# Designing a minibinder against FlgN

Our target is the flagellar protein FlgN from Natronospirillum.

Target sequence: MNWHTEQLQELIDRLDALAVAARQMLAVLQEEHTALYHRDPPTPELLHEKARLAGIIETEQATFSAFRSTLNTDNLESSLAEQEAPAAHEHWVTTRSLLQQCDHLNEVNGRLLNRLHTRNRLFDRVLRQQVTEPTYSRSGQLGDGRQGSLGRA

Starting binder sequence: MRRRRRRRRLRRIIEAMLKQLLMANAIASADFASDDPEIRARREEIRREARREIEEAEREMARA

Predicted structure:
Amino acid sequence: MNWHTEQLQELIDRLDALAVAARQMLAVLQEEHTALYHRDPPTPELLHEKARLAGIIETEQATFSAFRSTLNTDNLESSLAEQEAPAAHEHWVTTRSLLQQCDHLNEVNGRLLNRLHTRNRLFDRVLRQQVTEPTYSRSGQLGDGRQGSLGRA
Amino acid sequence: MRRRRRRRRLRRIIEAMLKQLLMANAIASADFASDDPEIRARREEIRREARREIEEAEREMARA
């Protein structure tokens, strides 16, 4: 079955909208990664930009999904090969690659966030224990004479 | 002092985790991602782990 020229152009337009948003999101995710690599939480400004771009991707994906359903195909990539539509196929490959890169980097950042969360939750627990439990007895220290006396807290 | 700085930092980390989950959901909704079942499976595993961690953090903050 051959798709009309208008269907191919709409496909390209939807893929390009996703690719534009994905390129911007990839840059945001790279900045987030830098902060997390240095064990810093992302800034509020960065998180706001990430949320805005996520909304754009969600909207453009919904539009693409609705359009894709009108094409009556279970495998878009193989259908593009049957249509001999190299321009549309190139846009598909490019958009897939950008979204896959965003997906991967977001996953990496999620793992870094989980580790940072665990570490900071543990620090918070330790600090609460220090407030409710004295860490060691000051009365056990004479002036000096216990280099061999290791505190057991 | 030190406890307050730690709590503000922890809240920022939790907010970032929530945003990461929302972004993962947005990308997972893209139809092209459904053509690679290994990527989908990996994403589901990461989302489940992040959700568990967020729930634990929220319980801990409620205790404070």

All the structures and outcomes we discuss come from a structural model, so they are plausible predictions that no experiment has checked.

## 1. R9H

We begin in the binder's first helix with R9H, which is predicted to bind more weakly than its parent, the starting design. The arginine lies against target P41 and hydrogen-bonds to target N120 and the backbone of R39. Histidine keeps only the proline contact. From this variant alone, we cannot tell whether the lost bonds or the ring's shape is responsible.

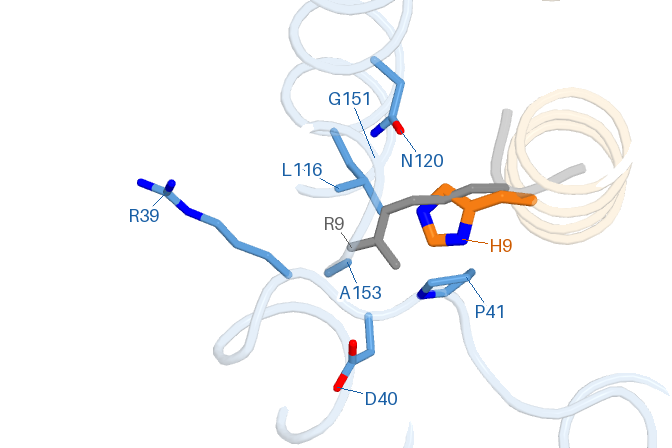
R9H near target R39, P41 and N120, with the old side chain gray, the new one orange and target residues blue. Throughout, dashed lines are the polar contacts of just the one model drawn; some don't hold up in repeat predictions, and the text doesn't count them.

## 2. Q20N

Further along that helix, Q20N improves predicted binding. Asparagine keeps both of glutamine's backbone-involving hydrogen bonds with target N106 and adds another to the same residue, while still touching target L113. The shorter side chain probably places its amide better. This variant becomes the parent.

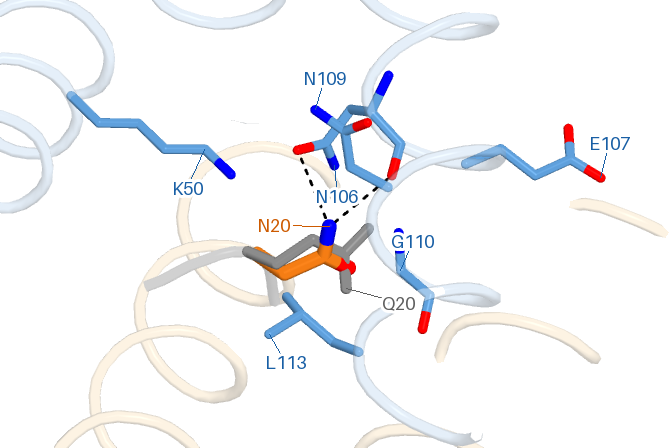
Q20N beside target N106, G110 and L113.

## 3. K19L+E56D+A64L

With K19L+E56D+A64L, the binder is predicted to bind much more tightly. In the first helix, L19 keeps lysine's contacts with target L47 and A51 and adds K50. In the second, D56 gives up a salt bridge to target R121, while terminal position 64 has no lasting target contact before or after.

Leucine on a largely nonpolar patch is an appealing explanation, but the mutations are not tested separately. We carry all three forward in the new parent.

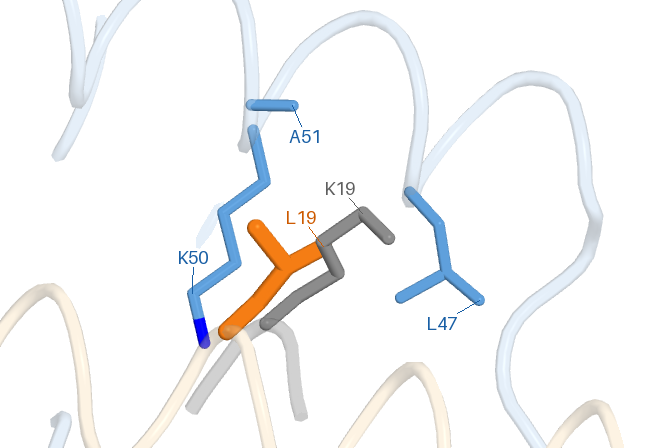
K19L with target L47, K50 and A51.

## 4. A24T+S34V+E60N

The predicted effect of A24T+S34V+E60N is strongly negative. Binder T24 gains a hydrogen bond to target N106, and loop position 34 trades a glancing contact with target R96 for one with Q100. In the second helix, N60 loses glutamate's hydrogen bond to target H117 and its contact with R121. That loss may outweigh the new bond, though we cannot apportion the blame.

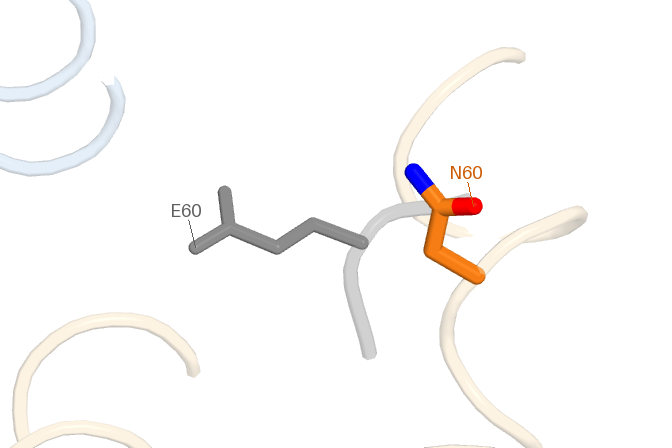
E60N, with the old binder overlaid on the new pose and no target residue near enough to draw.

## 5. R9F

R9F scores below the parent. Phenylalanine rests against target P41 and N120, but cannot make arginine's hydrogen bonds to N120 and the R39 backbone. Like histidine, it brings a rigid ring to a site that may prefer a more flexible chain.

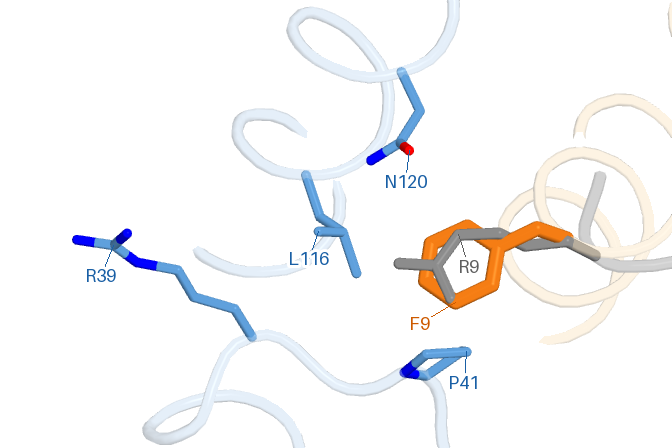
R9F among target R39, P41, L116 and N120.

## 6. L10T

Next door, L10T is predicted to bind worse. Leucine only grazes target H117, whereas threonine hydrogen-bonds to target N120. Elsewhere, binder R6 changes partners and binder E53 loses contact with target N114. Threonine's branched side chain is less favorable in a helix, which may offset the added bond.

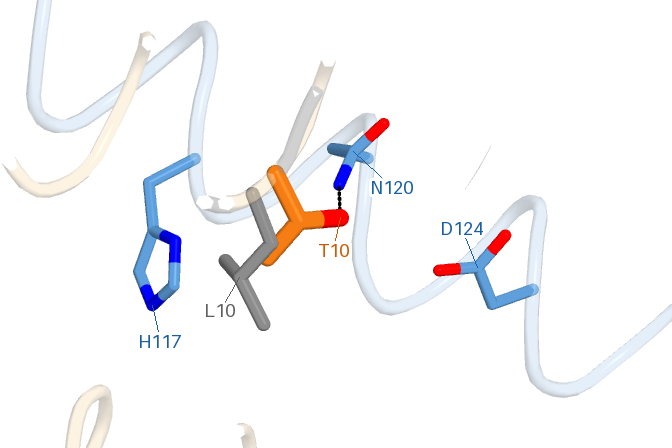
L10T near target H117, N120 and D124.

## 7. R63S

Predicted binding is essentially unchanged by R63S. Near the binder's C terminus, neither arginine nor serine makes a persistent contact with FlgN, so there is apparently little to gain or lose. We keep the parent.

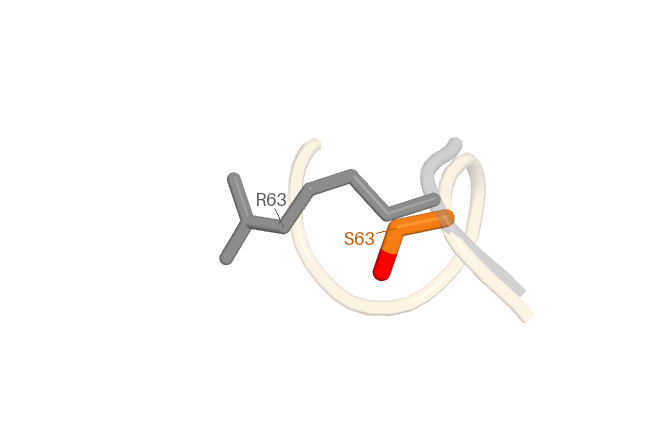
R63S, with no target residue close enough to show.

## 8. I13L

I13L reduces predicted binding. In the first helix, isoleucine nestles against target L116, H117 and N120, and leucine misses N120. Binder R9 also loses its hydrogen bond to N120, and binder R12 its bond to the target P41 backbone. Since the two side chains are isomers, shape probably matters here as well as hydrophobicity.

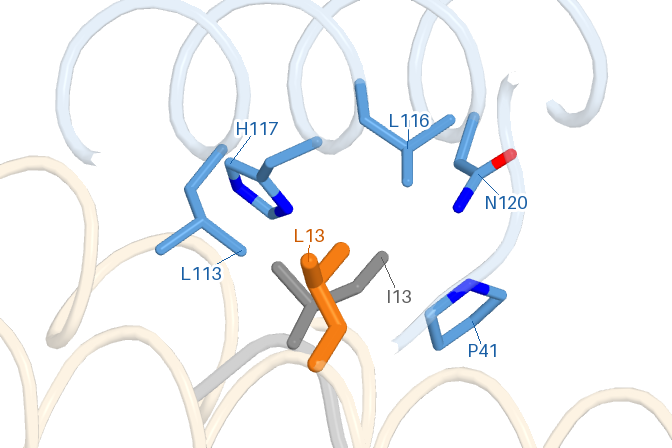
I13L surrounded by target P41, L113, L116, H117 and N120.

## 9. R9F+D31L+E60N

R9F+D31L+E60N is predicted to bind far more weakly. Binder F9 keeps only target P41, and binder N60 exchanges its contacts with target H117 and R121 for a faint one with R128.

In the binder's loop, D31 lies against target F64 and forms a salt bridge with R68. Leucine instead meets target R96, L99 and Q100, and the binder's pose shifts. With polar contacts gone at all three sites, this variant does not single out a cause.

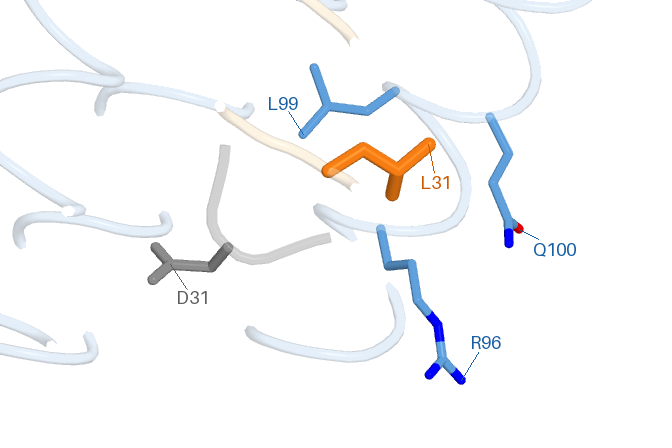
D31L near target R96, L99 and Q100, with the old binder overlaid on the new pose.

## 10. D31L

On its own, D31L also has a strongly negative predicted effect. The salt bridge to target R68 disappears, leucine settles against target L99, Q100 and D103, and the pose moves again. Neighboring binder F32 loses touch with target L15 and L18. We can infer that the aspartate helps hold the loop where its phenylalanine fits.

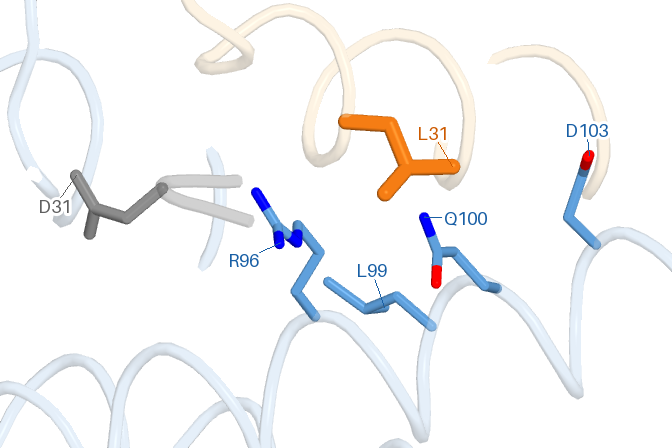
D31L beside target R96, L99, Q100 and D103, with the old binder superimposed on the new pose.

## 11. R9L

R9L leaves predicted binding about where it was, and the parent stays. Leucine touches target P41 and N120 without either of arginine's hydrogen bonds, so those bonds look dispensable. Phenylalanine touches the same residues yet fares worse, which suggests that this site accepts an aliphatic chain more readily than a ring.

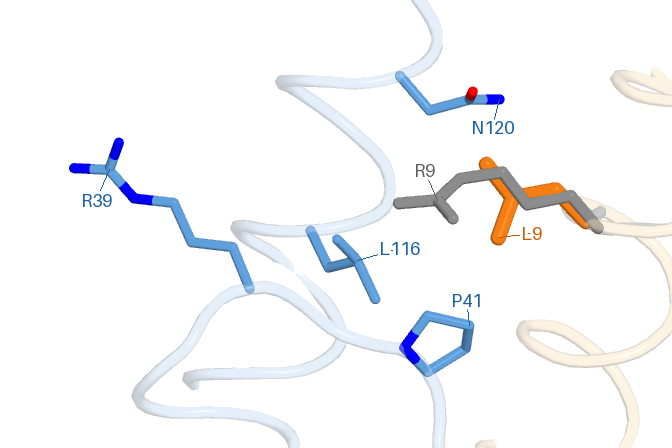
R9L with target R39, P41, L116 and N120.

## 12. R6K+R9E+E53K

R6K+R9E+E53K is predicted to bind worse than the parent. Binder position 6 moves from target D124 to L127, and binder E9 retains only target P41. In the second helix, K53 loses glutamate's contact with target N114 and its hydrogen bond to H117. The salt bridge from binder R43 to target D103 also goes. Either charge reversal could contribute.

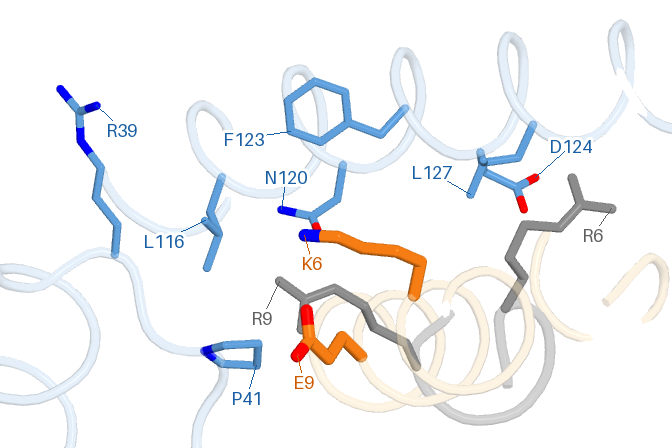
R9E and R6K, with target residues including P41, N120, D124 and L127.

## 13. R6K+A24M+E53D

For R6K+A24M+E53D, predicted binding is much the same as the parent's. Binder K6 forms a salt bridge with target D124, and M24, like alanine, only brushes target N106. Binder D53 hydrogen-bonds to target N114 in place of H117. A shorter acid thus seems acceptable here, at least in this combination, but nothing is carried forward.

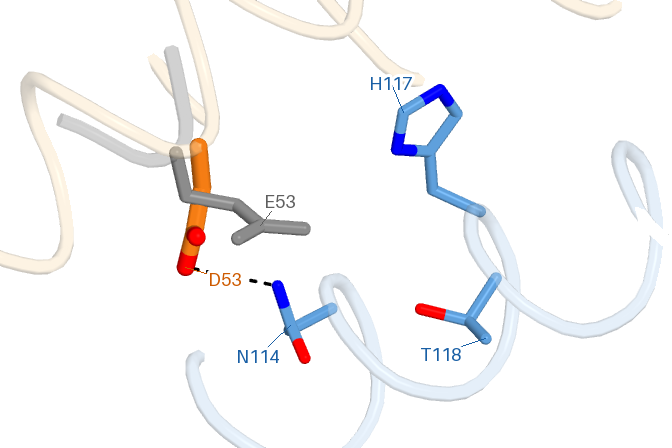
E53D beside target N114, H117 and T118.

## 14. L10N+M17Q+L19I

Predicted binding is sharply reduced by L10N+M17Q+L19I, all in the first helix. Binder N10 gains a hydrogen bond to target N120. Binder Q17 bonds to target N114 and H117 but gives up methionine's contact with L113, while binder I19 touches the same residues as leucine.

Burying polar groups means stripping away their water, and the new bonds may not repay that cost. Asparagine may also weaken the helix, but no mutation is isolated here.

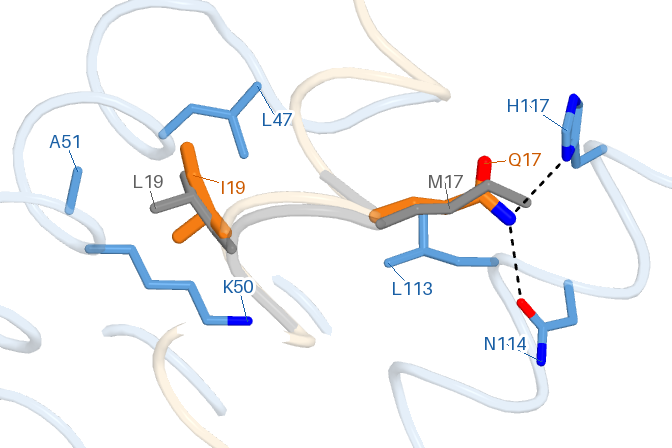
L19I and M17Q with target L47, K50, A51, L113, N114 and H117.

## 15. E53A

E53A scores far below the parent. Glutamate reaches from the second helix to touch target N114 and hydrogen-bond with H117, and alanine does neither. Taken with the lysine and aspartate variants, this suggests that the site wants a side chain able to accept a hydrogen bond from that pair.

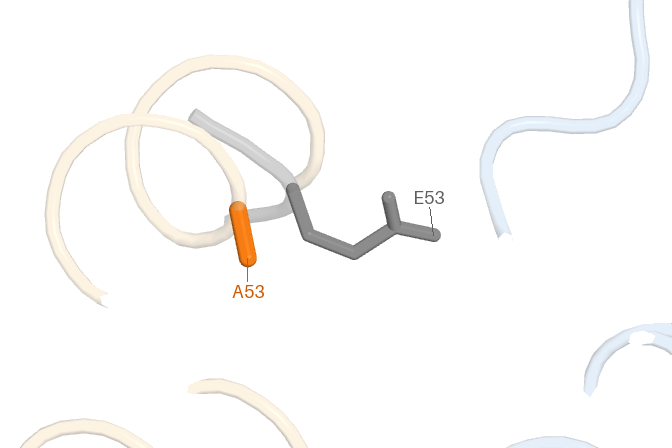
E53A, with the old binder overlaid on the new pose and no target residue within drawing range.

## 16. R6K

R6K alone has a neutral predicted effect. Lysine turns arginine's contact with target D124 into a salt bridge, but remains near the like charge of target R128. Attraction and repulsion may roughly balance for either residue, and the parent is retained.

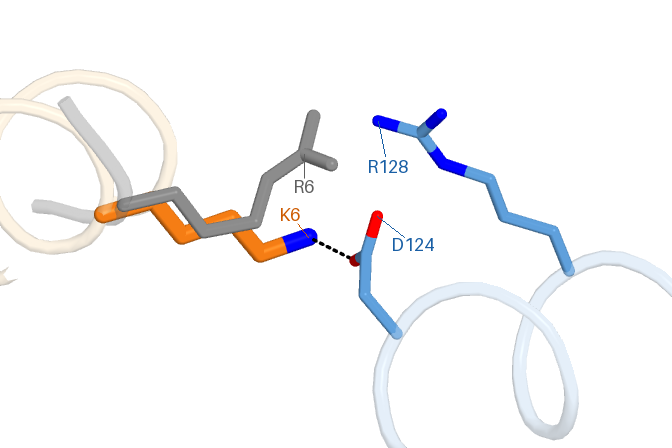
R6K with target D124 and R128.

## 17. R12I+I13L+E60P

R12I+I13L+E60P is predicted to bind much worse. Binder I12 cannot reproduce arginine's hydrogen bonds to the backbone of target P41 and P42, and only skims that loop. Binder L13 keeps isoleucine's partners and adds target P41. Binder P60 loses target H117 and R121, and proline may distort the second helix. I13L is already unfavorable alone, so the three shares remain uncertain.

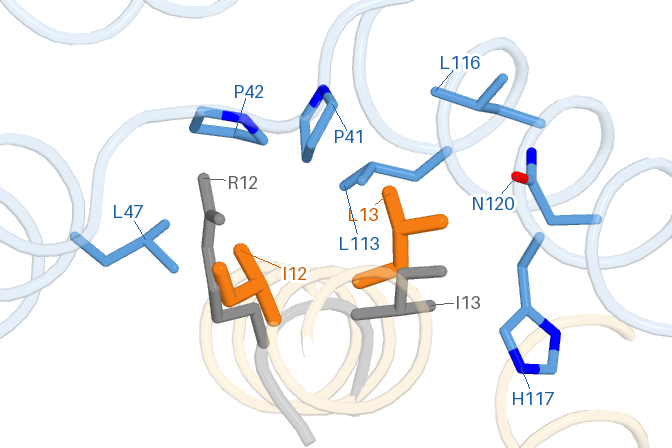
I13L and R12I, with target residues including P41, P42, L116, H117 and N120.

## 18. A57V

With A57V, predicted binding is reduced. Alanine in the second helix sits against target H117, but the larger valine makes no lasting target contact. Binder R12 also loses its hydrogen bond to the target P41 backbone. Perhaps the branched side chain prevents a close approach or suits the helix less well.

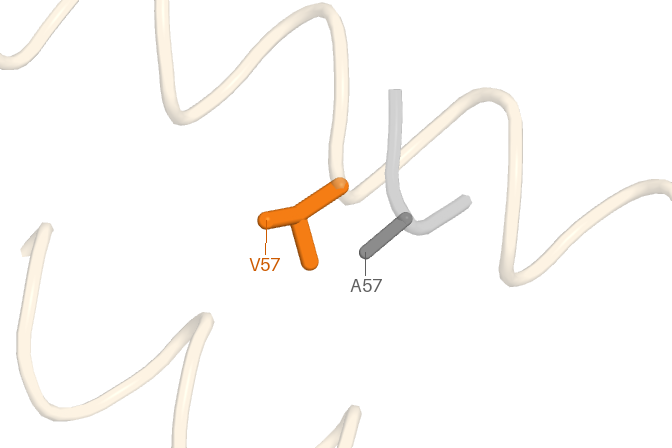
A57V, with the old binder superimposed on the new pose and no target residue near enough to show.

## What FlgN wants from a binder

The best design is variant 3, carrying Q20N+K19L+E56D+A64L. It is predicted to bind much more tightly than the starting design, and its modelled interface is confident.

Final binder sequence: MRRRRRRRRLRRIIEAMLLNLLMANAIASADFASDDPEIRARREEIRREARREIEDAEREMARL

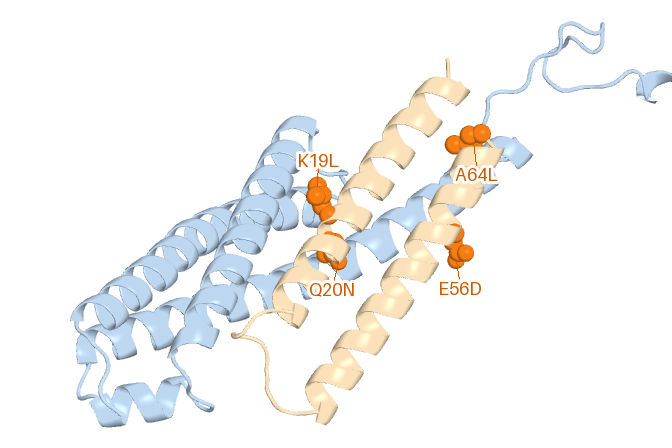
The final complex, with the target pale blue, the binder pale orange and side chains that differ from the start as orange spheres.

Along the binder's first helix, the predictions favor a nonpolar face: I13, A16 and M17 around target L113, L116 and H117, and L19 against target L47, K50 and A51. They favor the short amide of N20 at target N106. Position 9 takes arginine or leucine, and position 6 either arginine or lysine.

In the binder's loop, they favor D31 paired with target R68. Beside it, F32 occupies a largely hydrophobic pocket that includes target L15, L18, F64, W92 and L99, although F32 itself is never varied.

In the second helix, they favor an acid at 53 facing target N114 and H117, and a small alanine at 57. E60 also looks worth keeping, though it is only changed alongside other residues.

The predictions argue against rings at binder position 9, threonine at 10, leucine at 13 or 31, alanine at 53 and valine at 57. They also caution us against trading nonpolar side chains for extra hydrogen bonds, since on this target an added bond does not reliably improve predicted binding.